The target is a plasmid stabilization protein from Saprospirales.

Target sequence: MEPTYQIVLSSGAQQNLRDIYDYLHDHVSLETAEHVKEGLEAAIARLSQSPEANGLLKGHSSSIVYRRVLKWSYRIIFTIEEKQLIVVVIRVDNQKMSPSSLENLP

Starting nanobody, numbered sequentially along the chain: QVQLVESGGGLVRPGGSLRLSCAASGSIFNFYSMGWYRQAPGKQRELVARITRYGIATYADSVKGRFTISRDNAKNAVYLQMNSLKPEDTAVYYCNAAKDWRGTTQYWGQGTQVTVSS

A model of the two together, with the target as the first chain:
């Protein structure tokens, strides 16, 4: 039986999600903001199962192992605390961000 | 329409533990983000922890590593396990249900007192 991981958002990831929602709400529509919010949360929640099956994040200088999943134009960056069975989502950003943006990973 | 009832508060010594529970009424529990807030005398109410309907948790910096939020959708309940309690954790703790990130629809419990004192 595969273990189930608890999912935790860092304060940065929480802010990323709120910024995405607020932008869509203010510039597109409430319906789009809610749709994107639900889709991102569902994608993050699926990391509770087999998070290690997701690809490694490349292009960063940290010794910490980061992984990522893609949902629409967004990239969800996370770490796995295997002994505690916790996935920590560190960032949610746009796939088009330059490699230099990854230098601020904790 | 939604009623929230907290329990599990009390007096505990520094370093002790408490587990708060919040029972939610109604079938709409599964559509709401649930959270715990606290208010100490003379201070503004502050977020302690939230958990989305999908089980994604967020914590205030001051409680990370010490508190754990969880929810049981089958029982319409949300919990806060509080370990390594400090005097600064003394507050009234409130359960909250919110529909969206902007907080336009919210429900609050009546609160439960937590006192951490030697």
């Amino acid at each position: 039986m595969e273990p189930t991981y608890q999912i935790v958002l860092s304060s940065g990831a929480q802010q990323n999600l709120r910024d995405i929602y607020d932008y869509l709400h203010d510039h597109v529509s409430l319906e789009t903001a809610e749709h994107v919010k639900e889709g991102l949360e569902a994608a993050i929640a699926r990391l509770s199962q087999s998070p290690e099956a997701n690809g490694l994040l490349k292009g960063h200088s940290s010794s910490i192992v980061y992984r990522r999943v893609l949902k629409w134009s967004y990239r969800i960056i996370f770490t796995i605390e295997e002994k505690q069975l916790i996935v920590v989502v560190i960032r949610v950003d746009n796939q088009k961000m330059s490699p230099s943006s990854l230098e601020n990973l904790p | 329409q939604v009623q929230l009832v907290e329990s599990g508060g009390g007096l505990v010594r520094p370093g002790g533990s408490l587990r708060l529970s919040c029972a939610a009424s109604g079938s709409i529990f599964n559509f709401y983000s649930m959270g715990w807030y606290r208010q100490a005398p003379g201070k503004q109410r502050e977020l302690v922890a939230r958990i989305t309907r999908y089980g994604i948790a967020t914590y205030a910096d001051s409680v990370k590593g010490r508190f754990t939020i969880s929810r049981d959708n089958a029982k319409n309940a949300v919990y806060l396990q509080m370990n390594s309690l400090k005097p600064e954790d003394t507050a009234v703790y409130y359960c909250n249900a919110a529909k969206d990130w902007r907080g336009t629809t919210q429900y609050w419990g009546q609160g439960t007192q937590v006192t951490v004192s030697s």

All structures and binding outcomes here are computed predictions, and none has been checked by experiment.

## Trial 1: positions 53, 54 and 102

With R53->H, Y54->N and R102->L, predicted affinity decreased sharply from that of the starting nanobody, which served as the reference. In CDR2, R53 had formed a salt bridge with target E38, and Y54 had hydrogen-bonded to it. In CDR3, R102 had paired with target D22 and D26. Removing arginines from this acidic surface may have been costly, but the variant could not be placed reliably, so its contacts are unknown.

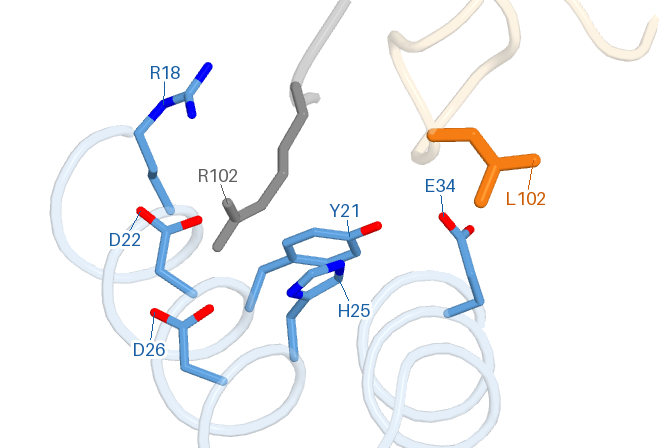
R102->L near target Y21, D22 and D26, with the variant laid onto the reference pose, the old side chain gray, the new one orange and target residues blue. These views use one predicted model apiece and draw its polar contacts as dashes; some don't hold up in repeat predictions, and the text doesn't count them.

## Trial 2: positions 58, 59 and 100

T58->I, Y59->W and D100->L together were expected to hurt binding badly. Binder T58 had rested against target Q14, and Y59 against target V8. Removing D100's charge near target E34 might have eased repulsion, but any benefit was outweighed, and no dependable pose emerged to show why.

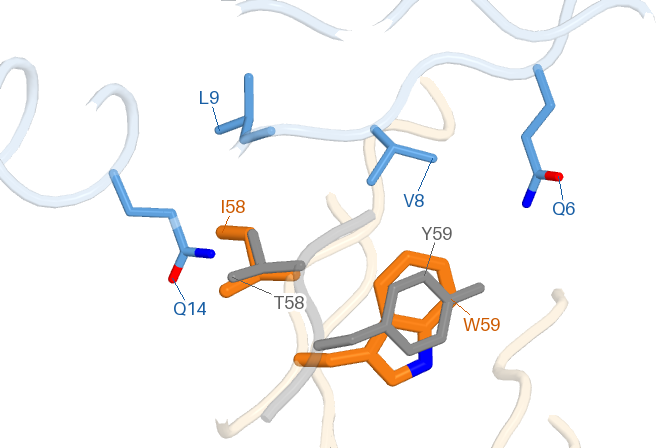
Y59->W and T58->I beside target Q6, V8, L9 and Q14.

## Trial 3: positions 52, 53 and 54

The mutations T52->V, R53->S and Y54->P brought a large decrease in predicted affinity. The original residues had lain along the target helix carrying E38, E41, A42 and A45. The new binding mode was uncertain, though proline restricts the backbone and may have distorted CDR2.

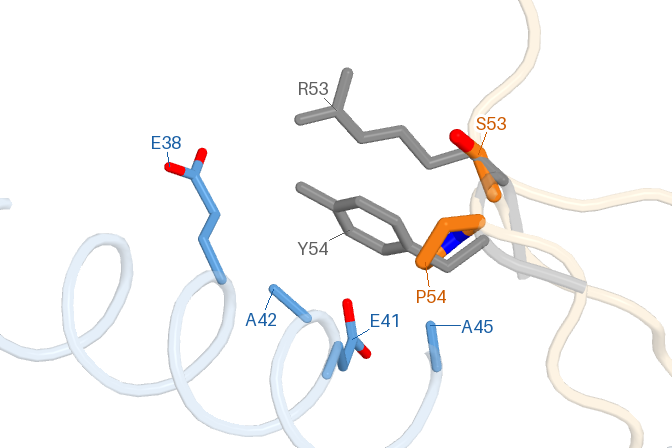
Y54->P and R53->S with target E38, E41, A42 and A45.

## Trial 4: positions 55, 56 and 59

Combining G55->D, I56->V and Y59->D decreased predicted affinity steeply and left the pose unresolved. Binder I56 had nestled between target strand residues I7 and L9 and helix residues E41, I44 and A45. Valine would fill less of that space, while the aspartates would bring charge near the target's nonpolar I7 and V8.

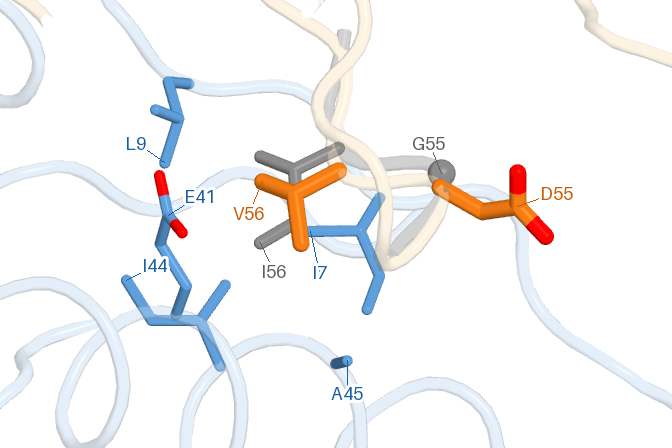
I56->V and G55->D among target I7, L9, I44 and A45.

## Trial 5: positions 55, 56 and 102

G55->Y, I56->W and R102->L were expected to hurt binding severely. Binder G55 had only grazed target I7, and large rings there and at 56 may have crowded the space between strand and helix. Leucine also could not keep R102's salt bridges. Without a trustworthy pose, neither explanation could be checked.

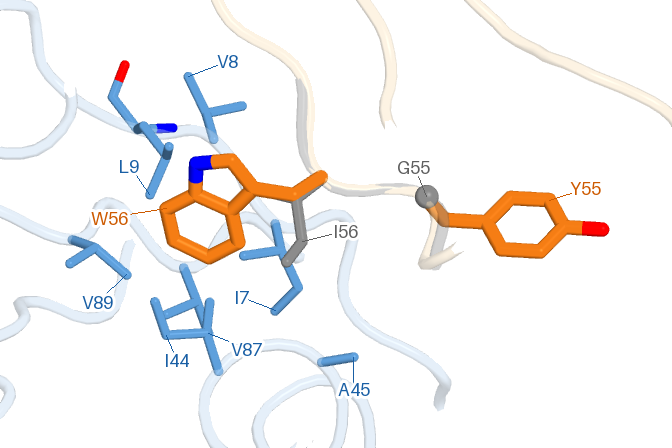
I56->W and G55->Y laid onto the reference pose near target I7, L9, I44 and A45.

## Trial 6: positions 56, 101 and 102

After I56->E, W101->Y and R102->Q, predicted affinity decreased greatly. Binder W101 had lain against target L17, Y21 and K37 and hydrogen-bonded to E41. The variant had no settled placement, but glutamate at 56 was a plausible liability, putting an acid in a mostly hydrophobic site beside target E41.

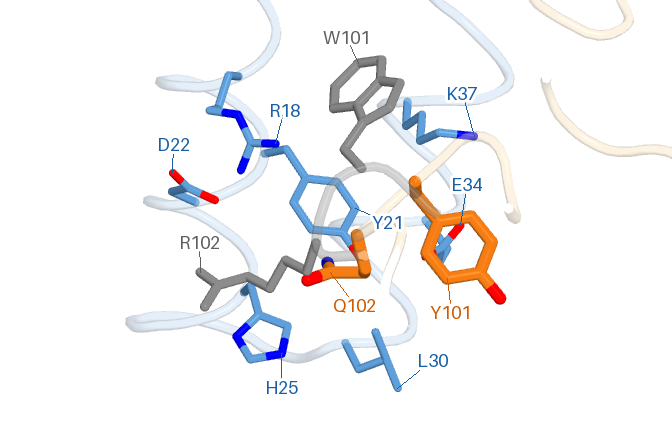
W101->Y and R102->Q laid onto the reference pose near target R18, Y21, D22 and K37.

## Trial 7: positions 54, 56 and 102

The set Y54->F, I56->V and R102->S was expected to hurt binding substantially. It removed the hydroxyl available to target E38, a methyl group from the hydrophobic contact, and the charge facing target D22 and D26. These losses may have added up, although the modelled complex was too uncertain to tell.

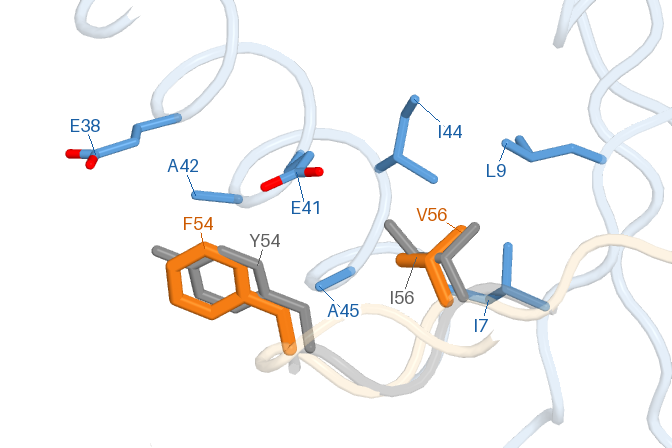
I56->V and Y54->F with target I7, L9, E38 and E41.

## Trial 8: positions 59, 101 and 102

With Y59->R, W101->F and R102->G, there was a large decrease in predicted affinity, and no reliable pose. A charged side chain replaced the ring covering target V8, while glycine left nothing to reach R102's target partners Y21, D22, H25 and D26. Either loop could have been responsible.

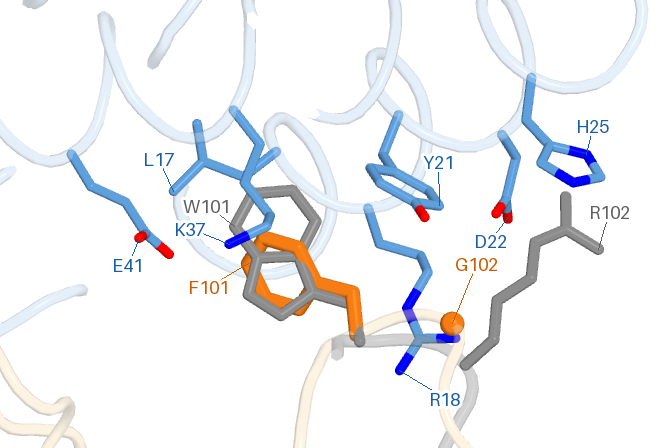
W101->F and R102->G beside target L17, Y21, D22 and K37.

## Trial 9: positions 52, 55 and 56

T52->L, G55->S and I56->T decreased predicted affinity markedly. Threonine branches like isoleucine but is smaller and polar, probably a poor match for target I7, L9 and I44. The new contacts could not be assigned, including whether L52 still met target E41 as T52 had.

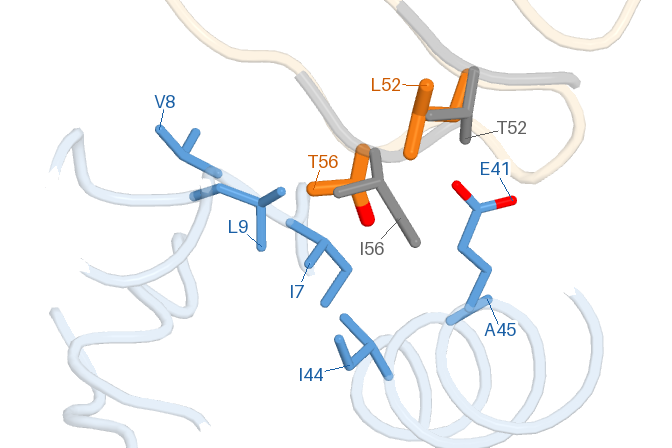
I56->T and T52->L laid onto the reference pose near target I7, L9, E41 and I44.

## Trial 10: positions 54, 56 and 100

Y54->F, I56->Q and D100->N were expected to hurt binding greatly, so the starting design remained the reference. Asparagine removed the negative charge near target E34, but glutamine offered a polar amide to the largely nonpolar surface that had held I56. That mismatch is only an inference, since the variant found no convincing placement.

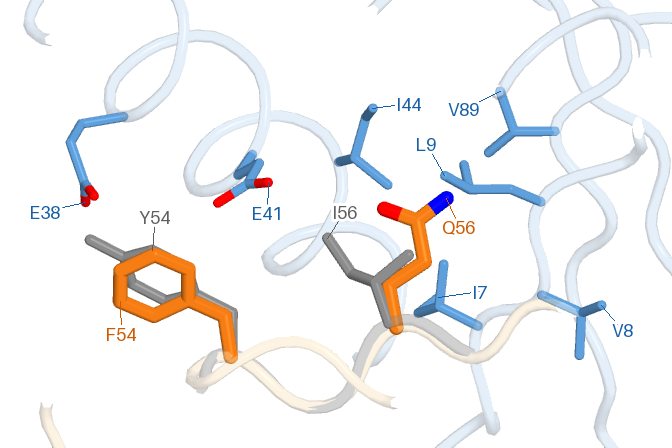
Y54->F and I56->Q laid onto the reference pose near target I7, L9, E38 and E41.

## Trial 11: position 101

The single mutation W101->M increased predicted affinity, and this variant became the reference. Methionine kept contact with target Y21 and K37 and leaned on R18. It gave up tryptophan's packing against L17 and E41, along with the hydrogen bonds to R18 and E41. The contacts alone do not explain the gain, but a slender, flexible side chain may fit this helical surface more easily than a rigid indole.

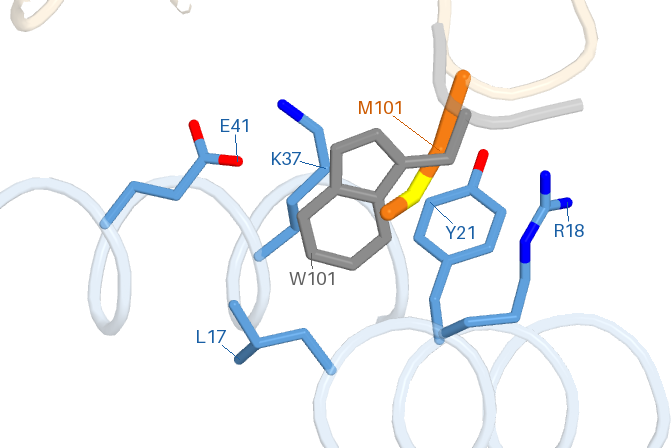
W101->M with target L17, R18, Y21, K37 and E41.

## Trial 12: positions 29, 54 and 57

Adding F29->S, Y54->L and A57->L produced a large increase in predicted affinity, and all three joined M101 in the reference. Binder A57 had held the target strand through backbone hydrogen bonds to I7 and L9. Leucine preserved these and added packing against Q6, I7 and V8, a plausible source of the gain, though it was not tested alone.

Binder L54 still touched target E41 and A45 but lacked tyrosine's hydrogen bond to E38, and position 29 had no lasting target contact before or after. Elsewhere, binder Y32 gained packing and a hydrogen bond with target E41. The salt bridges from R53 to target E38 and from R102 to target D26 disappeared, so neither seemed essential.

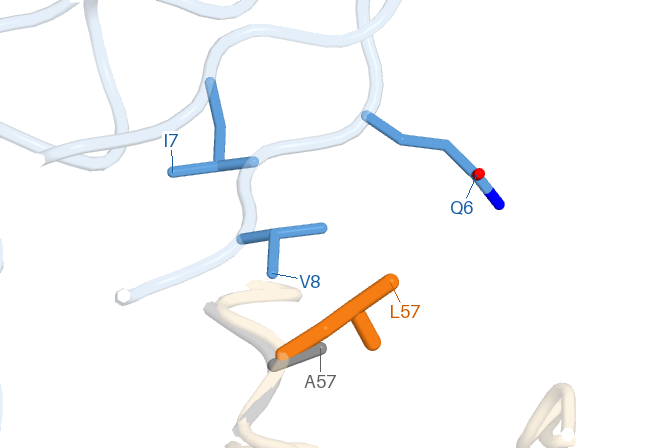
A57->L against target Q6, I7 and V8.

## Trial 13: positions 50, 54 and 101

R50->K, L54->I and M101->I were expected to hurt binding and were not kept. Lysine, like arginine, only brushed target Q14, while I54 retained target E41 but lost A45. In the reference, M101 had settled across target Y21, E34, K37 and E38, of which isoleucine reached only Y21 and K37. Binder L57 also lost its packing against target I7, although R102 regained its salt bridge to target D26. Branching close to the backbone may have made the isoleucines less able to follow the helical surface.

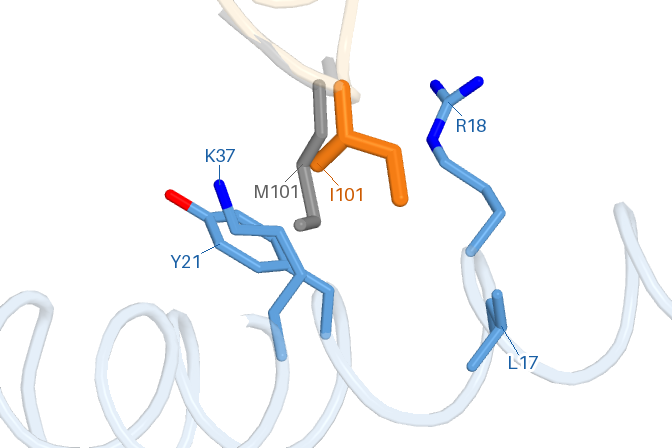
M101->I near target L17, R18, Y21 and K37, with the old binder laid onto the new pose.

## Trial 14: position 100

On its own, D100->R decreased predicted affinity, so aspartate stayed. D100 had made no persistent target contact in the reference, whereas arginine formed a salt bridge with target E34. That looks favorable and does not account for the result. An exposed ion pair may simply not repay the cost of ordering a long side chain and stripping away its water.

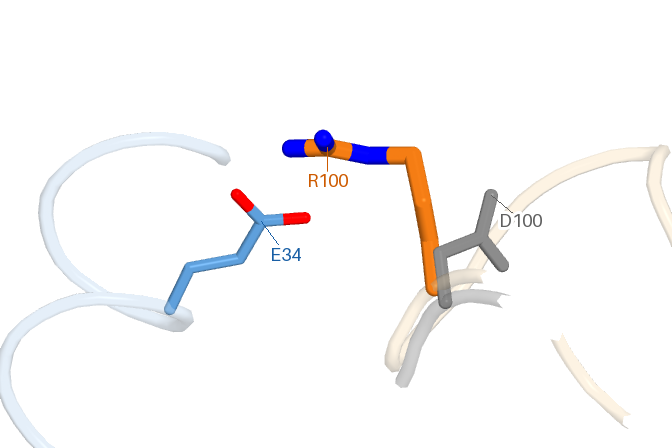
D100->R beside target E34.

## Trial 15: positions 57, 59 and 102

Together, L57->F, Y59->F and R102->I were expected to hurt binding badly, leaving the reference unchanged. Binder F57 kept the backbone hydrogen bonds but no longer packed against target I7, and F59 still covered target V8. R102 had been resting on target L30, and isoleucine held that contact while adding Y21. These modest changes explain little of so large a drop, though losing a positive charge near an acidic surface may have contributed.

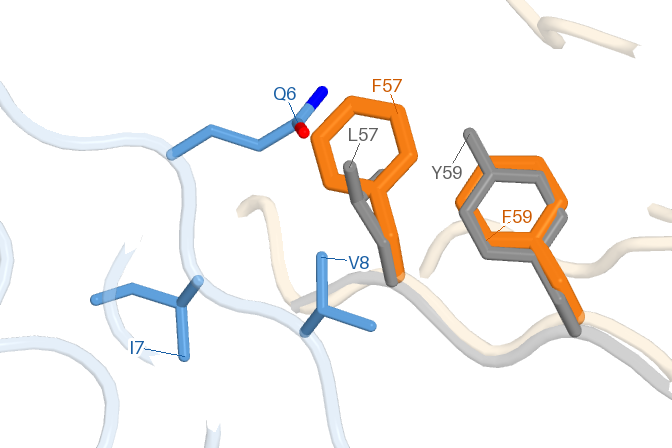
L57->F and Y59->F along target Q6, I7 and V8.

## Trial 16: positions 54, 57 and 59

With L54->D, L57->F and Y59->I, predicted affinity decreased sharply, and the mutations were dropped. Aspartate replaced leucine's packing on the target helix with a negative charge close to E41, probably a repulsive arrangement. Binder I59 scarcely reached target V8, which tyrosine had covered. F57 kept the strand pairing and touched target I7 and V8 but not Q6, and a new contact between binder T58 and target L9 was evidently too little to compensate.

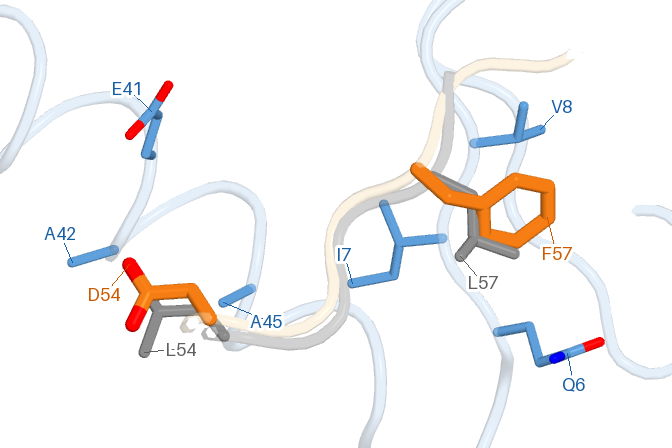
L57->F and L54->D with target Q6, I7, V8, E41 and A45.

## Trial 17: positions 31, 50 and 52

F31->L, R50->T and T52->H were expected to help binding and were carried forward. T52 had lacked a stable target contact in the reference, but histidine lay against target E41 and hydrogen-bonded to it. Position 50 lost its glancing contact with target Q14, and neither residue at 31 engaged the target consistently. Binder T58 gained packing with target L9 and R102 a salt bridge with target E34, while L57 lost its packing against target Q6 and I7. Histidine offers the most direct explanation, but the mutations were not separated.

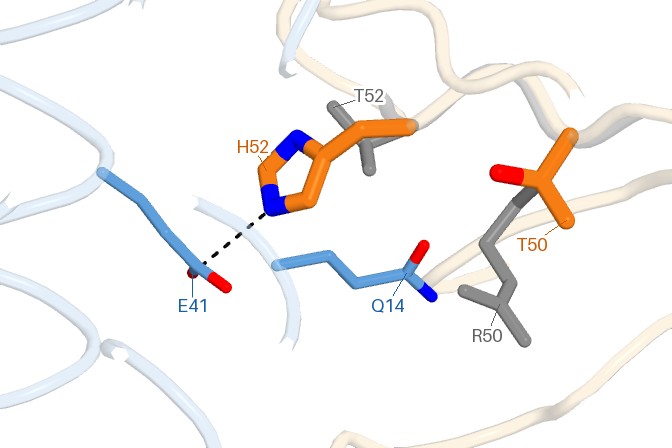
T52->H and R50->T near target Q14 and E41.

## The resulting design

The design from trial 17 was the best overall, with predicted affinity far above the start and a confidently modelled interface. It carried F29->S, F31->L, R50->T, T52->H, Y54->L, A57->L and W101->M.

Final sequence: QVQLVESGGGLVRPGGSLRLSCAASGSISNLYSMGWYRQAPGKQRELVATIHRLGILTYADSVKGRFTISRDNAKNAVYLQMNSLKPEDTAVYYCNAAKDMRGTTQYWGQGTQVTVSS

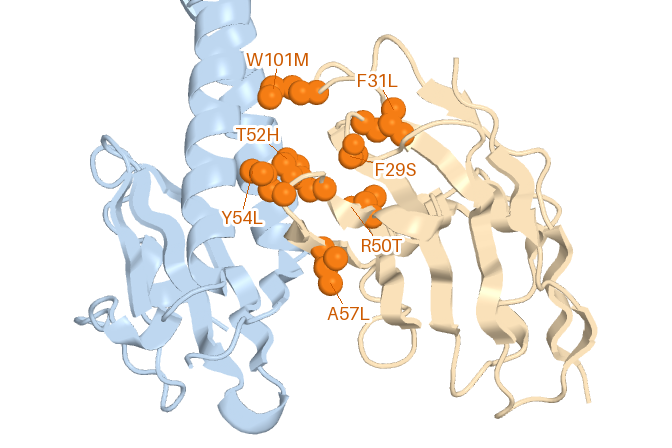
The whole final complex, with the target pale blue, the binder pale orange and side chains that differ from the start as orange spheres.

## What the predictions favor

The predictions favor a CDR2 that pairs its backbone with target I7 and L9 through position 57 and surrounds that pairing with nonpolar packing. In the final model, binder L57 and Y59 covered target V8, T58 met target L9 and Q14, and framework D61 hydrogen-bonded to target S11. Binder I56 filled the space between strand and helix. Every variant replacing it fared far worse, although each carried other mutations too.

Along the target's helices, the favored pattern is hydrogen-bonding rings at binder 32 and 52 for target E41, leucine at 54 over target A42 and A45, and flexible methionine at 101 across target Y21, E34, K37 and E38. Only the methionine's benefit was shown in isolation. Arginine at 102, which ended beside target L30 and E34, also looks worth keeping.

The predictions argue against acids at 54 or 56, polar or bulky replacements for I56, phenylalanine at 57 and loss of Y59, all on the evidence of combined mutations. They also discourage adding a salt bridge for its own sake, since arginine at 100 made one and predicted affinity still decreased.